Our target was the C2 domain of Copine-D, from Dictyostelium discoideum. The site lay along a set of beta strands, taking in a short helix and some of the surrounding loops.

Target sequence: LSGSITISTEEIRETGANIYFALEGNHLDKKDLLSSDPYFKIYKSGGTLVYQSDVIKNTLNPTFPPVYLKLEELNGGDMFRELTFEFMDWDKIGDHDLIGRFTTNTDTILRGGALEFEI

Starting design, a minibinder of 64 residues: GKIKIKDVPLLIEVKGNVPDKNGKIVRKTARRFFNQYELKEALKTTSPTNFIKSIIDEQAKEIQ

Modelled complex:
Amino acid sequence: LSGSITISTEEIRETGANIYFALEGNHLDKKDLLSSDPYFKIYKSGGTLVYQSDVIKNTLNPTFPPVYLKLEELNGGDMFRELTFEFMDWDKIGDHDLIGRFTTNTDTILRGGALEFEI
Amino acid sequence: GKIKIKDVPLLIEVKGNVPDKNGKIVRKTARRFFNQYELKEALKTTSPTNFIKSIIDEQAKEIQ
């Protein structure tokens, strides 16, 4: 004799976490320049481009608009995956110059300690 | 030069299909937003991975 089984019909189909960043630069200059047109790119380990910012014209001290990213897209589910933030000086004519880079990971960013990097 | 990372809030979202009082399946969504100060406080006692999992579990119970 079988008994009856009451089964919950609940189905959790989608879950997600989204992170925002607000970045600020200070004295982002290439040697011998009075101003720059900075922007930045984020790469995850292996060299995949995850994000590229808009260019902020004519400033050495940019305040970048917040970035919004799904954590899965940023780090592929690994909070310790190395992320490279690369800062460039945009140029209408010619090659863009590298201002500098730093590396971090999502775990460090979310823990929110002293989040300042020299570049 | 220096780069400062500021304002790191986190949004956690759970969506599910659940029965209403009549047994009809409806779509529900729960969201939890943590500003950077709330997040910093929460992460004093757990990892980001465990924190996010715990919120997801809590939200899943809420929409049941």

The binder's first two strands paired with the target's strands through backbone hydrogen bonds, and its helices rested alongside. In each round, substitutions were made in the template, meaning the best binder so far, and the variant was compared with it. All the structures and binding effects here were predictions, and they may be mistaken.

Round one changed Gly1 to Leu, Leu39 to Met and Leu43 to Lys, and predicted binding was far weaker. In the template, Gly1 made a backbone hydrogen bond with the target's Ile119, both leucines touched the target's Leu110, and Leu43 also reached the target's Arg111. The variant could not be placed reliably. A lysine beside that arginine may have been unwelcome, but no single substitution could be blamed.

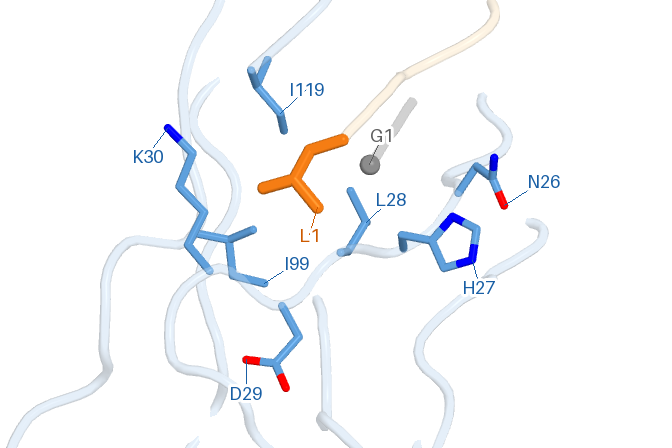
Gly1 to Leu near the target's Asn26, Leu28 and Ile119, with the old side chain in gray, the new one in orange and target residues in blue. Throughout, dashed lines are the polar contacts of just the one model drawn; some don't hold up in repeat predictions, and the text doesn't count them.

Round two combined Leu11 to Arg, Lys40 to Arg and Leu43 to Tyr, and the modelled interface deteriorated. Arg11 kept the backbone bond to the target's Asn18, while position 40 lost a marginal contact with the target's Arg111. Tyr43 still lay against the target's Leu110 and Arg111, but without leucine's backbone hydrogen bond to the latter. Perhaps the larger ring fitted less well, though it was not tested alone.

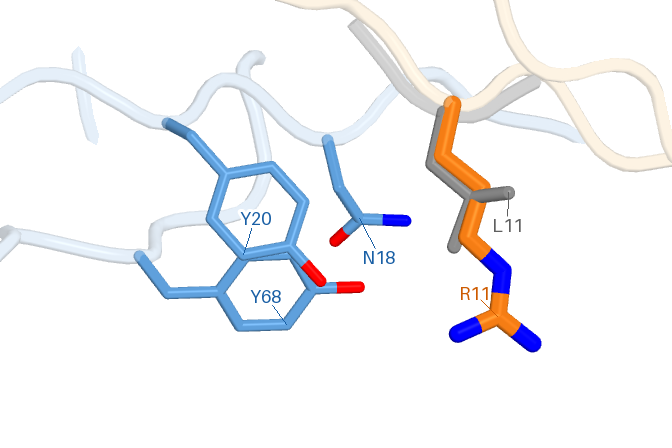
Leu11 to Arg, with the target's Asn18, Tyr20 and Tyr68.

With Lys15 to Arg, Leu39 to Val and Ala60 to Arg in round three, predicted binding was about the same. Position 15 gave up its salt bridge to the target's Glu14 and its strand pairing, but bonded to the target's Thr15. Valine preserved the hydrophobic contact with the target's Leu110, and Arg60 left the target's Ile12. The starting design remained the template.

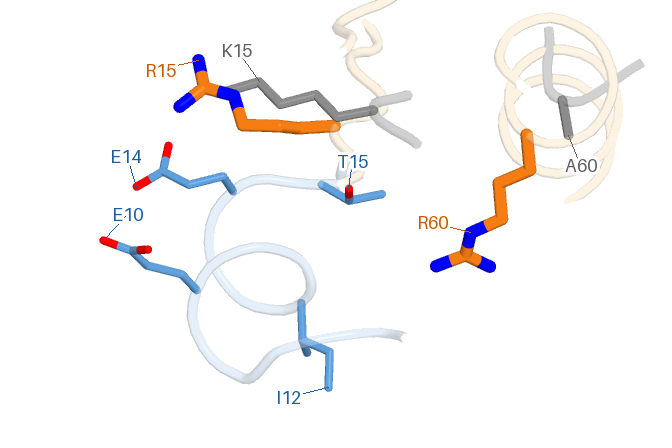
Lys15 to Arg and Ala60 to Arg, with the target's Ile12, Glu14 and Thr15.

In round four, Lys2 to Phe, Lys4 to His and Leu39 to Glu were together predicted to impair binding. Positions 2 and 4 kept their backbone bonds, but His4 replaced a salt bridge to the target's Glu116 with hydrogen bonds to that residue and the target's Asn26. Glu39 only grazed the target's Leu110. Removing positive charges near glutamates could have been costly, as could putting a carboxylate beside a leucine.

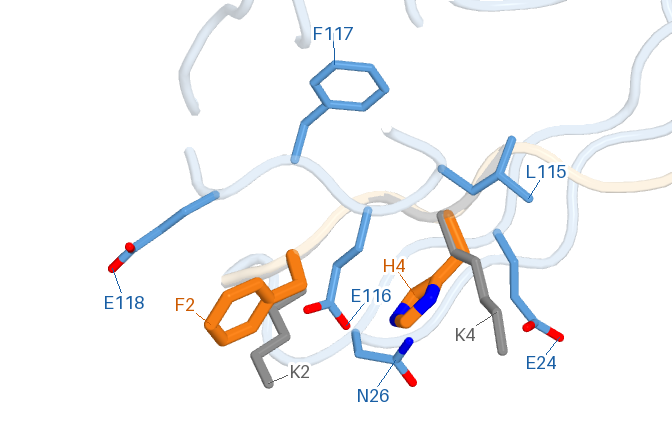
Lys2 to Phe and Lys4 to His, with the target's Glu24, Asn26, Glu116 and Glu118.

Round five changed Glu13 to Thr, and the predicted effect was strongly negative. The glutamate had paired with the target's Gly16 through its backbone, and the variant had no dependable bound position. Threonine can make the same bond and usually suits a strand, so the contacts offered no explanation.

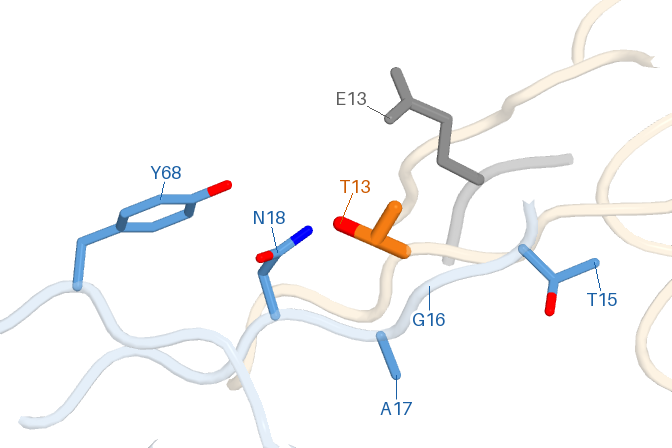
Glu13 to Thr, laid onto the template's pose, with the target's Gly16, Asn18 and Tyr68.

Asp7 to Glu, Ala60 to Ile and Gln64 to His, in round six, left the modelled interaction much as it was. Either acid at position 7 only skimmed the target's Tyr20, Phe21 and Ala22. Ile60 lost alanine's contact with the target's Ile12, which His64 now brushed. These positions seemed peripheral.

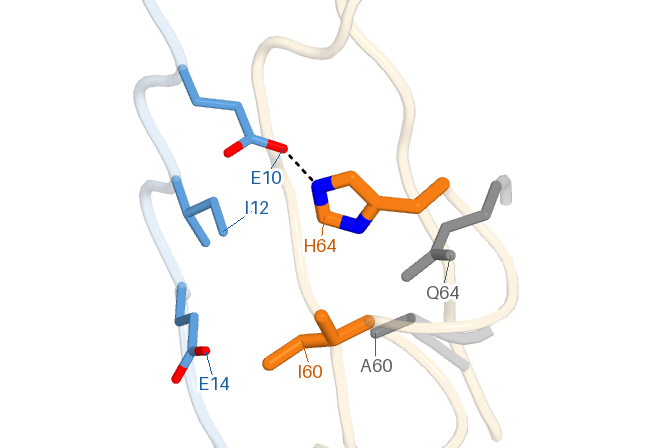
Gln64 to His and Ala60 to Ile, with the target's Glu10, Ile12 and Glu14.

Round seven tried Ala60 to Arg alone, and the predicted effect was neutral. The arginine again left the target's Ile12 and came only lightly against the target's Thr15. Alanine's small hydrophobic contact was apparently dispensable.

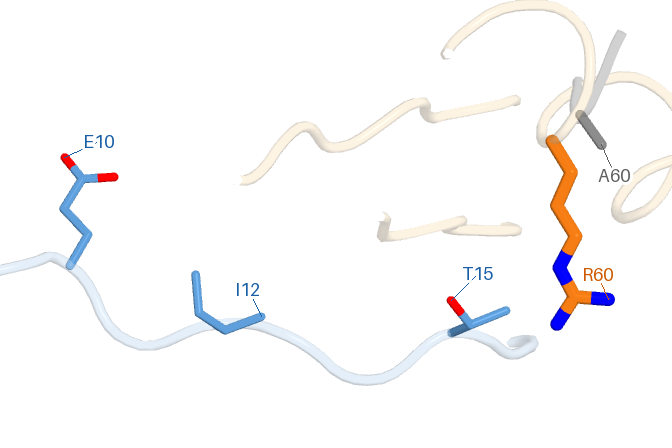
Ala60 to Arg, with the target's Glu10, Ile12 and Thr15.

In round eight, Glu13 to Asn made predicted binding much weaker. As with threonine, no trustworthy complex emerged in which to look for the backbone bond to the target's Gly16. This template seemed sensitive at position 13, for reasons the contacts did not reveal.

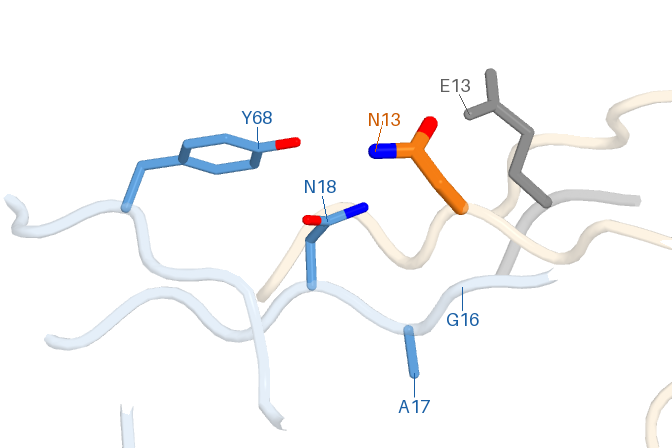
Glu13 to Asn, laid onto the template's pose, with the target's Gly16, Asn18 and Tyr68.

Round nine brought Lys2 to Arg, Leu11 to Gln and Val18 to Ile, with little change in predicted binding. Arg2 shifted its side chain from the target's Glu118 to the target's Asn26 and Glu116, and position 18 stayed clear of the interface. Positions 2 and 11 kept their backbone bonds, which probably mattered more than their side chains.

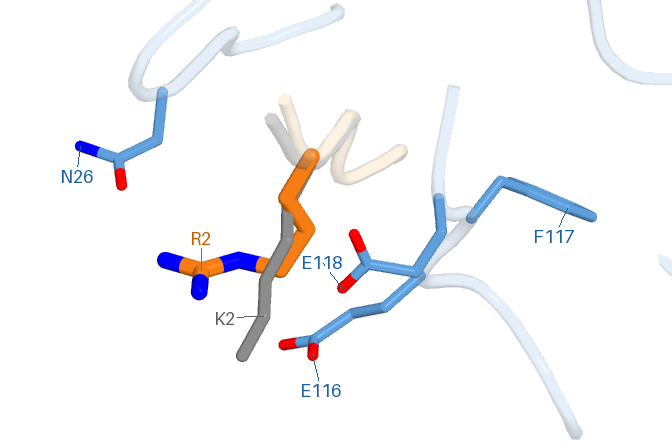
Lys2 to Arg, with the target's Asn26, Glu116 and Glu118.

Round ten changed Ile5 to His, and the modelled interface deteriorated sharply. Isoleucine had filled a pocket lined by the target's Phe21, Leu23, Phe102, Ile109, Leu115 and Phe117. Histidine kept the backbone bond to Leu115, but lost Phe102, Ile109 and Phe117. A flat, polar ring was probably a poor substitute for a branched hydrocarbon in such oily surroundings.

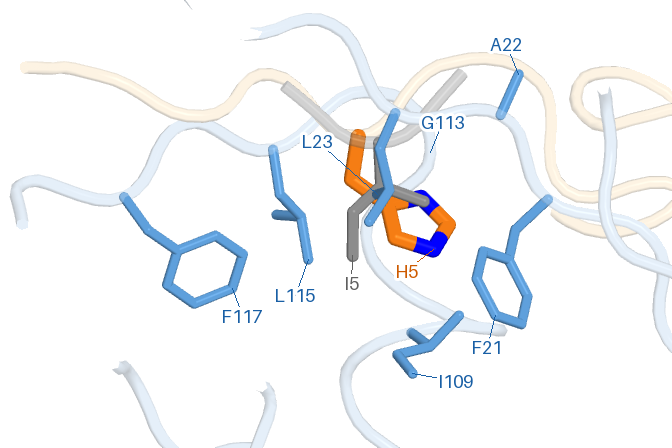
Ile5 to His, with the target's Phe21, Leu23, Ile109, Leu115 and Phe117.

Pro9 to Tyr, in round eleven, was predicted to improve binding. Both residues lay against the target's Tyr20 and made a backbone bond with it. Elsewhere, the binder's Pro48 moved from the target's Arg111 to its Met79, and the binder's Val8 and Leu10 lost touch with the target's Ile19. None of this clearly explained the gain. Proline lacks an amide hydrogen and constrains the backbone, so its removal may have eased strand pairing. The Tyr9 variant became the template.

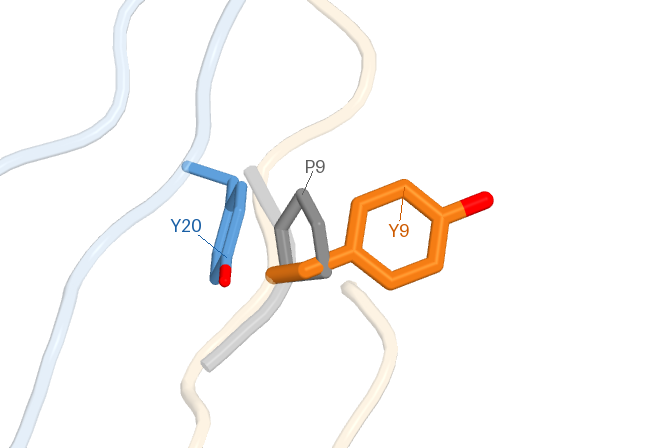
Pro9 to Tyr, with the target's Tyr20.

In round twelve, with Ile5 to Gly, Gly16 to Ser and Gln36 to Ile, the modelled interaction got weaker. Gly5 retained the backbone bond to the target's Leu115 but left the pocket empty. Ser16 brushed the target around Ile12, and Ile36 settled against the target's Gly112. Given the histidine result, the vacant pocket was the likeliest cause.

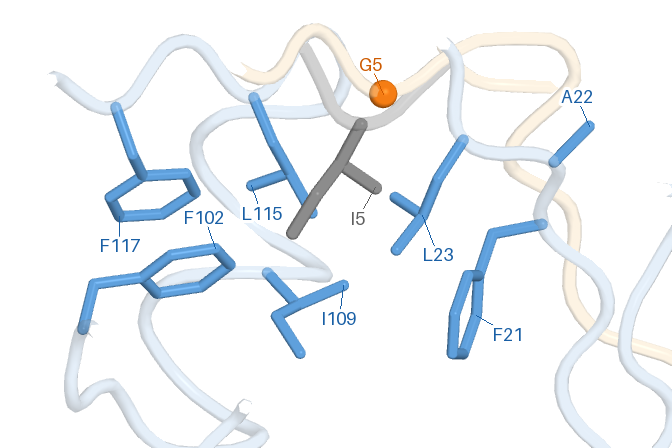
Ile5 to Gly, with the target's Phe21, Leu23, Phe102, Ile109, Leu115 and Phe117.

Round thirteen combined Leu11 to Val, Arg27 to Lys and Ser47 to Gly, and predicted binding held steady. Val11 still paired with the target's Asn18 but no longer reached its Tyr20. Lys27 dropped arginine's salt bridge to the target's Glu14, and position 47 stayed at the fringe of the target's Arg111. Neither lost contact appeared essential.

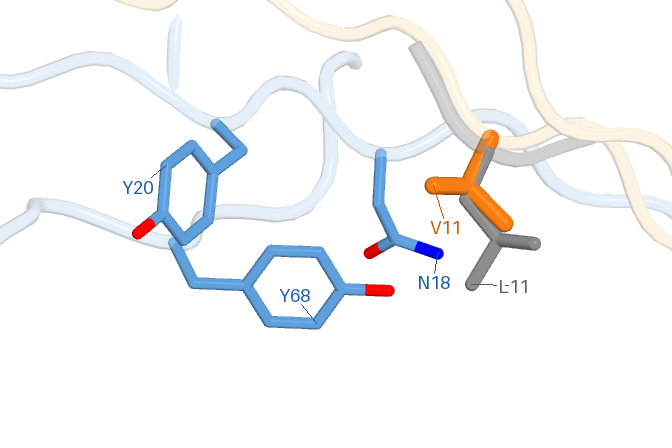
Leu11 to Val, with the target's Asn18, Tyr20 and Tyr68.

Ala60 to Met, in round fourteen, had no appreciable predicted effect. Alanine had no lasting target contact in this template, whereas methionine reached the target's Arg13. Meanwhile the binder's Leu11 slipped off the target's Tyr20. An added contact did not necessarily mean a better design.

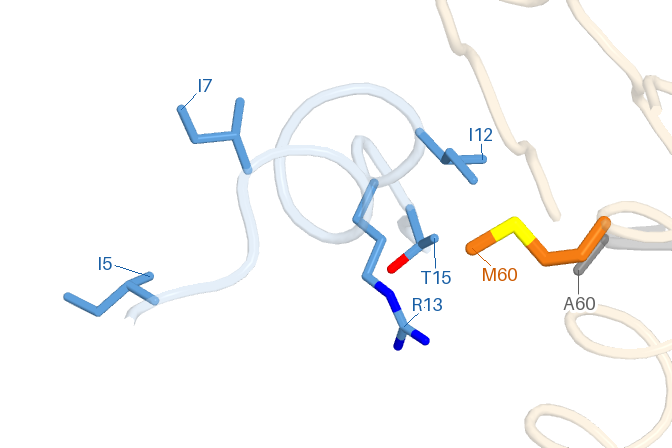
Ala60 to Met, with the target's Ile12, Arg13 and Thr15.

Round fifteen changed Tyr9 to Ser, Glu13 to Thr and Ile56 to Ser, and the modelled interface improved. Each new residue kept its predecessor's target partner: Tyr20 for Ser9, Gly16 for Thr13 and Thr15 for Ser56. The new contacts appeared elsewhere. The binder's Val8 reached the target's Leu110, and its Phe33 met the target's Tyr20, perhaps using room left by the binder's tyrosine. Its Asp57 formed a salt bridge with the target's Arg13. Against that, the binder's Leu11 and Ile52 lost the target's Tyr20 and Ala17, respectively.

No one substitution could take the credit, but an aromatic ring was evidently unnecessary at position 9. And Thr13, so damaging in round five, was now accommodated, suggesting that its effect depended on the rest of the binder. This variant became the template.

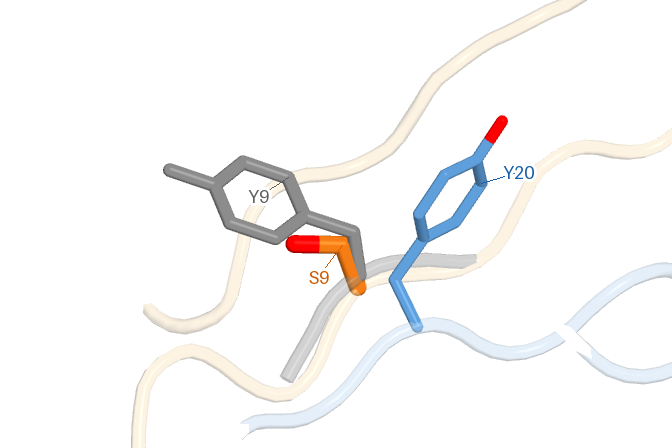
Tyr9 to Ser, with the target's Tyr20.

In round sixteen, Lys4 to Val, Gly16 to Val and Pro48 to Ala left predicted binding essentially unchanged. Val4 kept the backbone bond to the target's Glu24 and the contact with its Glu116. Val16 gained the target's Arg13, while Ala48 held on to the target's Met79 but lost its Asp107 and Leu110. Gains and losses may have balanced.

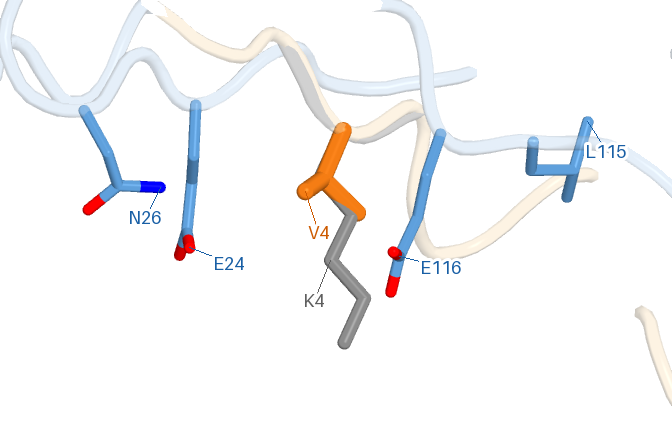
Lys4 to Val, with the target's Glu24, Asn26 and Glu116.

Round seventeen changed Val14 to Phe, and the modelled interaction was neither clearly stronger nor weaker. Valine had touched the target's Thr15, whereas the ring leaned on the target's Arg13, which the binder's Ala60 now lost. The binder's Ser56 gained a hydrogen bond to the target's Thr15. The extra bulk seemed only to reshuffle contacts.

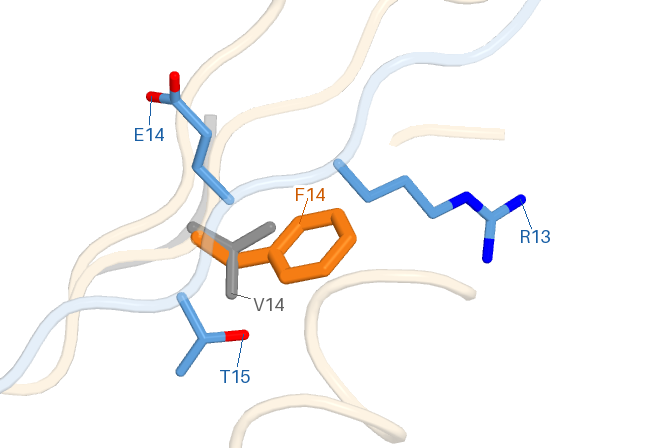
Val14 to Phe, with the target's Arg13, Glu14 and Thr15.

For Asn22 to Lys, in round eighteen, the predicted effect was negligible. Neither residue made lasting contact with the target from this loop, so the added charge had no evident partner.

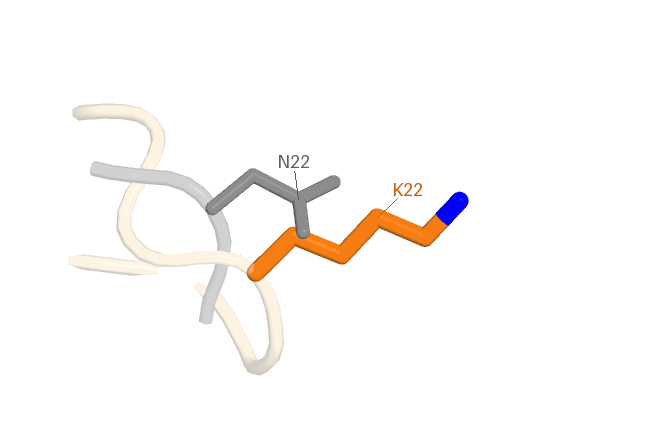
Asn22 to Lys, with no target residue close enough to be drawn.

The best design overall was the one from round fifteen, which differed from the start by Pro9 to Ser, Glu13 to Thr and Ile56 to Ser. Its predicted binding was far stronger than the starting design's, and its interface was modelled with confidence.

Final design: GKIKIKDVSLLITVKGNVPDKNGKIVRKTARRFFNQYELKEALKTTSPTNFIKSISDEQAKEIQ

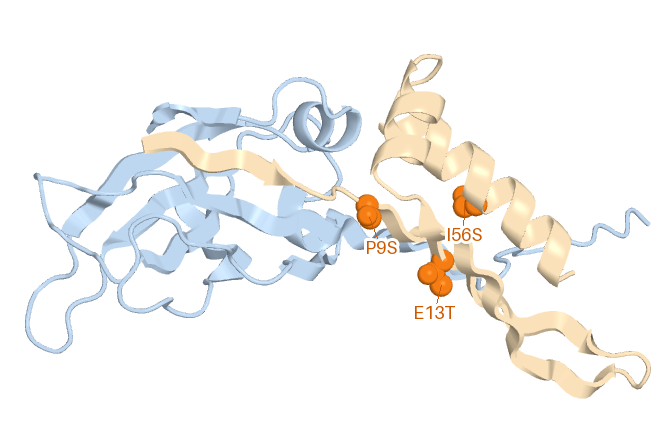
The whole final complex, with the target in pale blue, the binder in pale orange and the side chains that differ from the start as orange spheres.

So what did this target want? The predictions favored a binder that paired backbone to backbone with its strands, through binder positions 1 to 6 and then 9, 11, 13 and 15. They favored a branched hydrophobic anchor, Ile5, in the pocket around the target's Phe21, Phe102 and Phe117, and argued against a polar ring or a gap there. The binder's Ile3 and Val8 extended that hydrophobic seam, although neither was varied.

At position 9, the better designs had tyrosine or serine in place of proline. Against the target's Leu110, the predictions leaned toward aliphatic residues, Leu43 and either leucine or valine at 39, and away from charged ones, though that evidence came only from combined substitutions. Binder positions 11, 14, 22 and 60 accepted different side chains, and salt bridges at the margins often seemed expendable. Position 13 called for caution: the predictions supported threonine there only in the company of Ser9 and Ser56.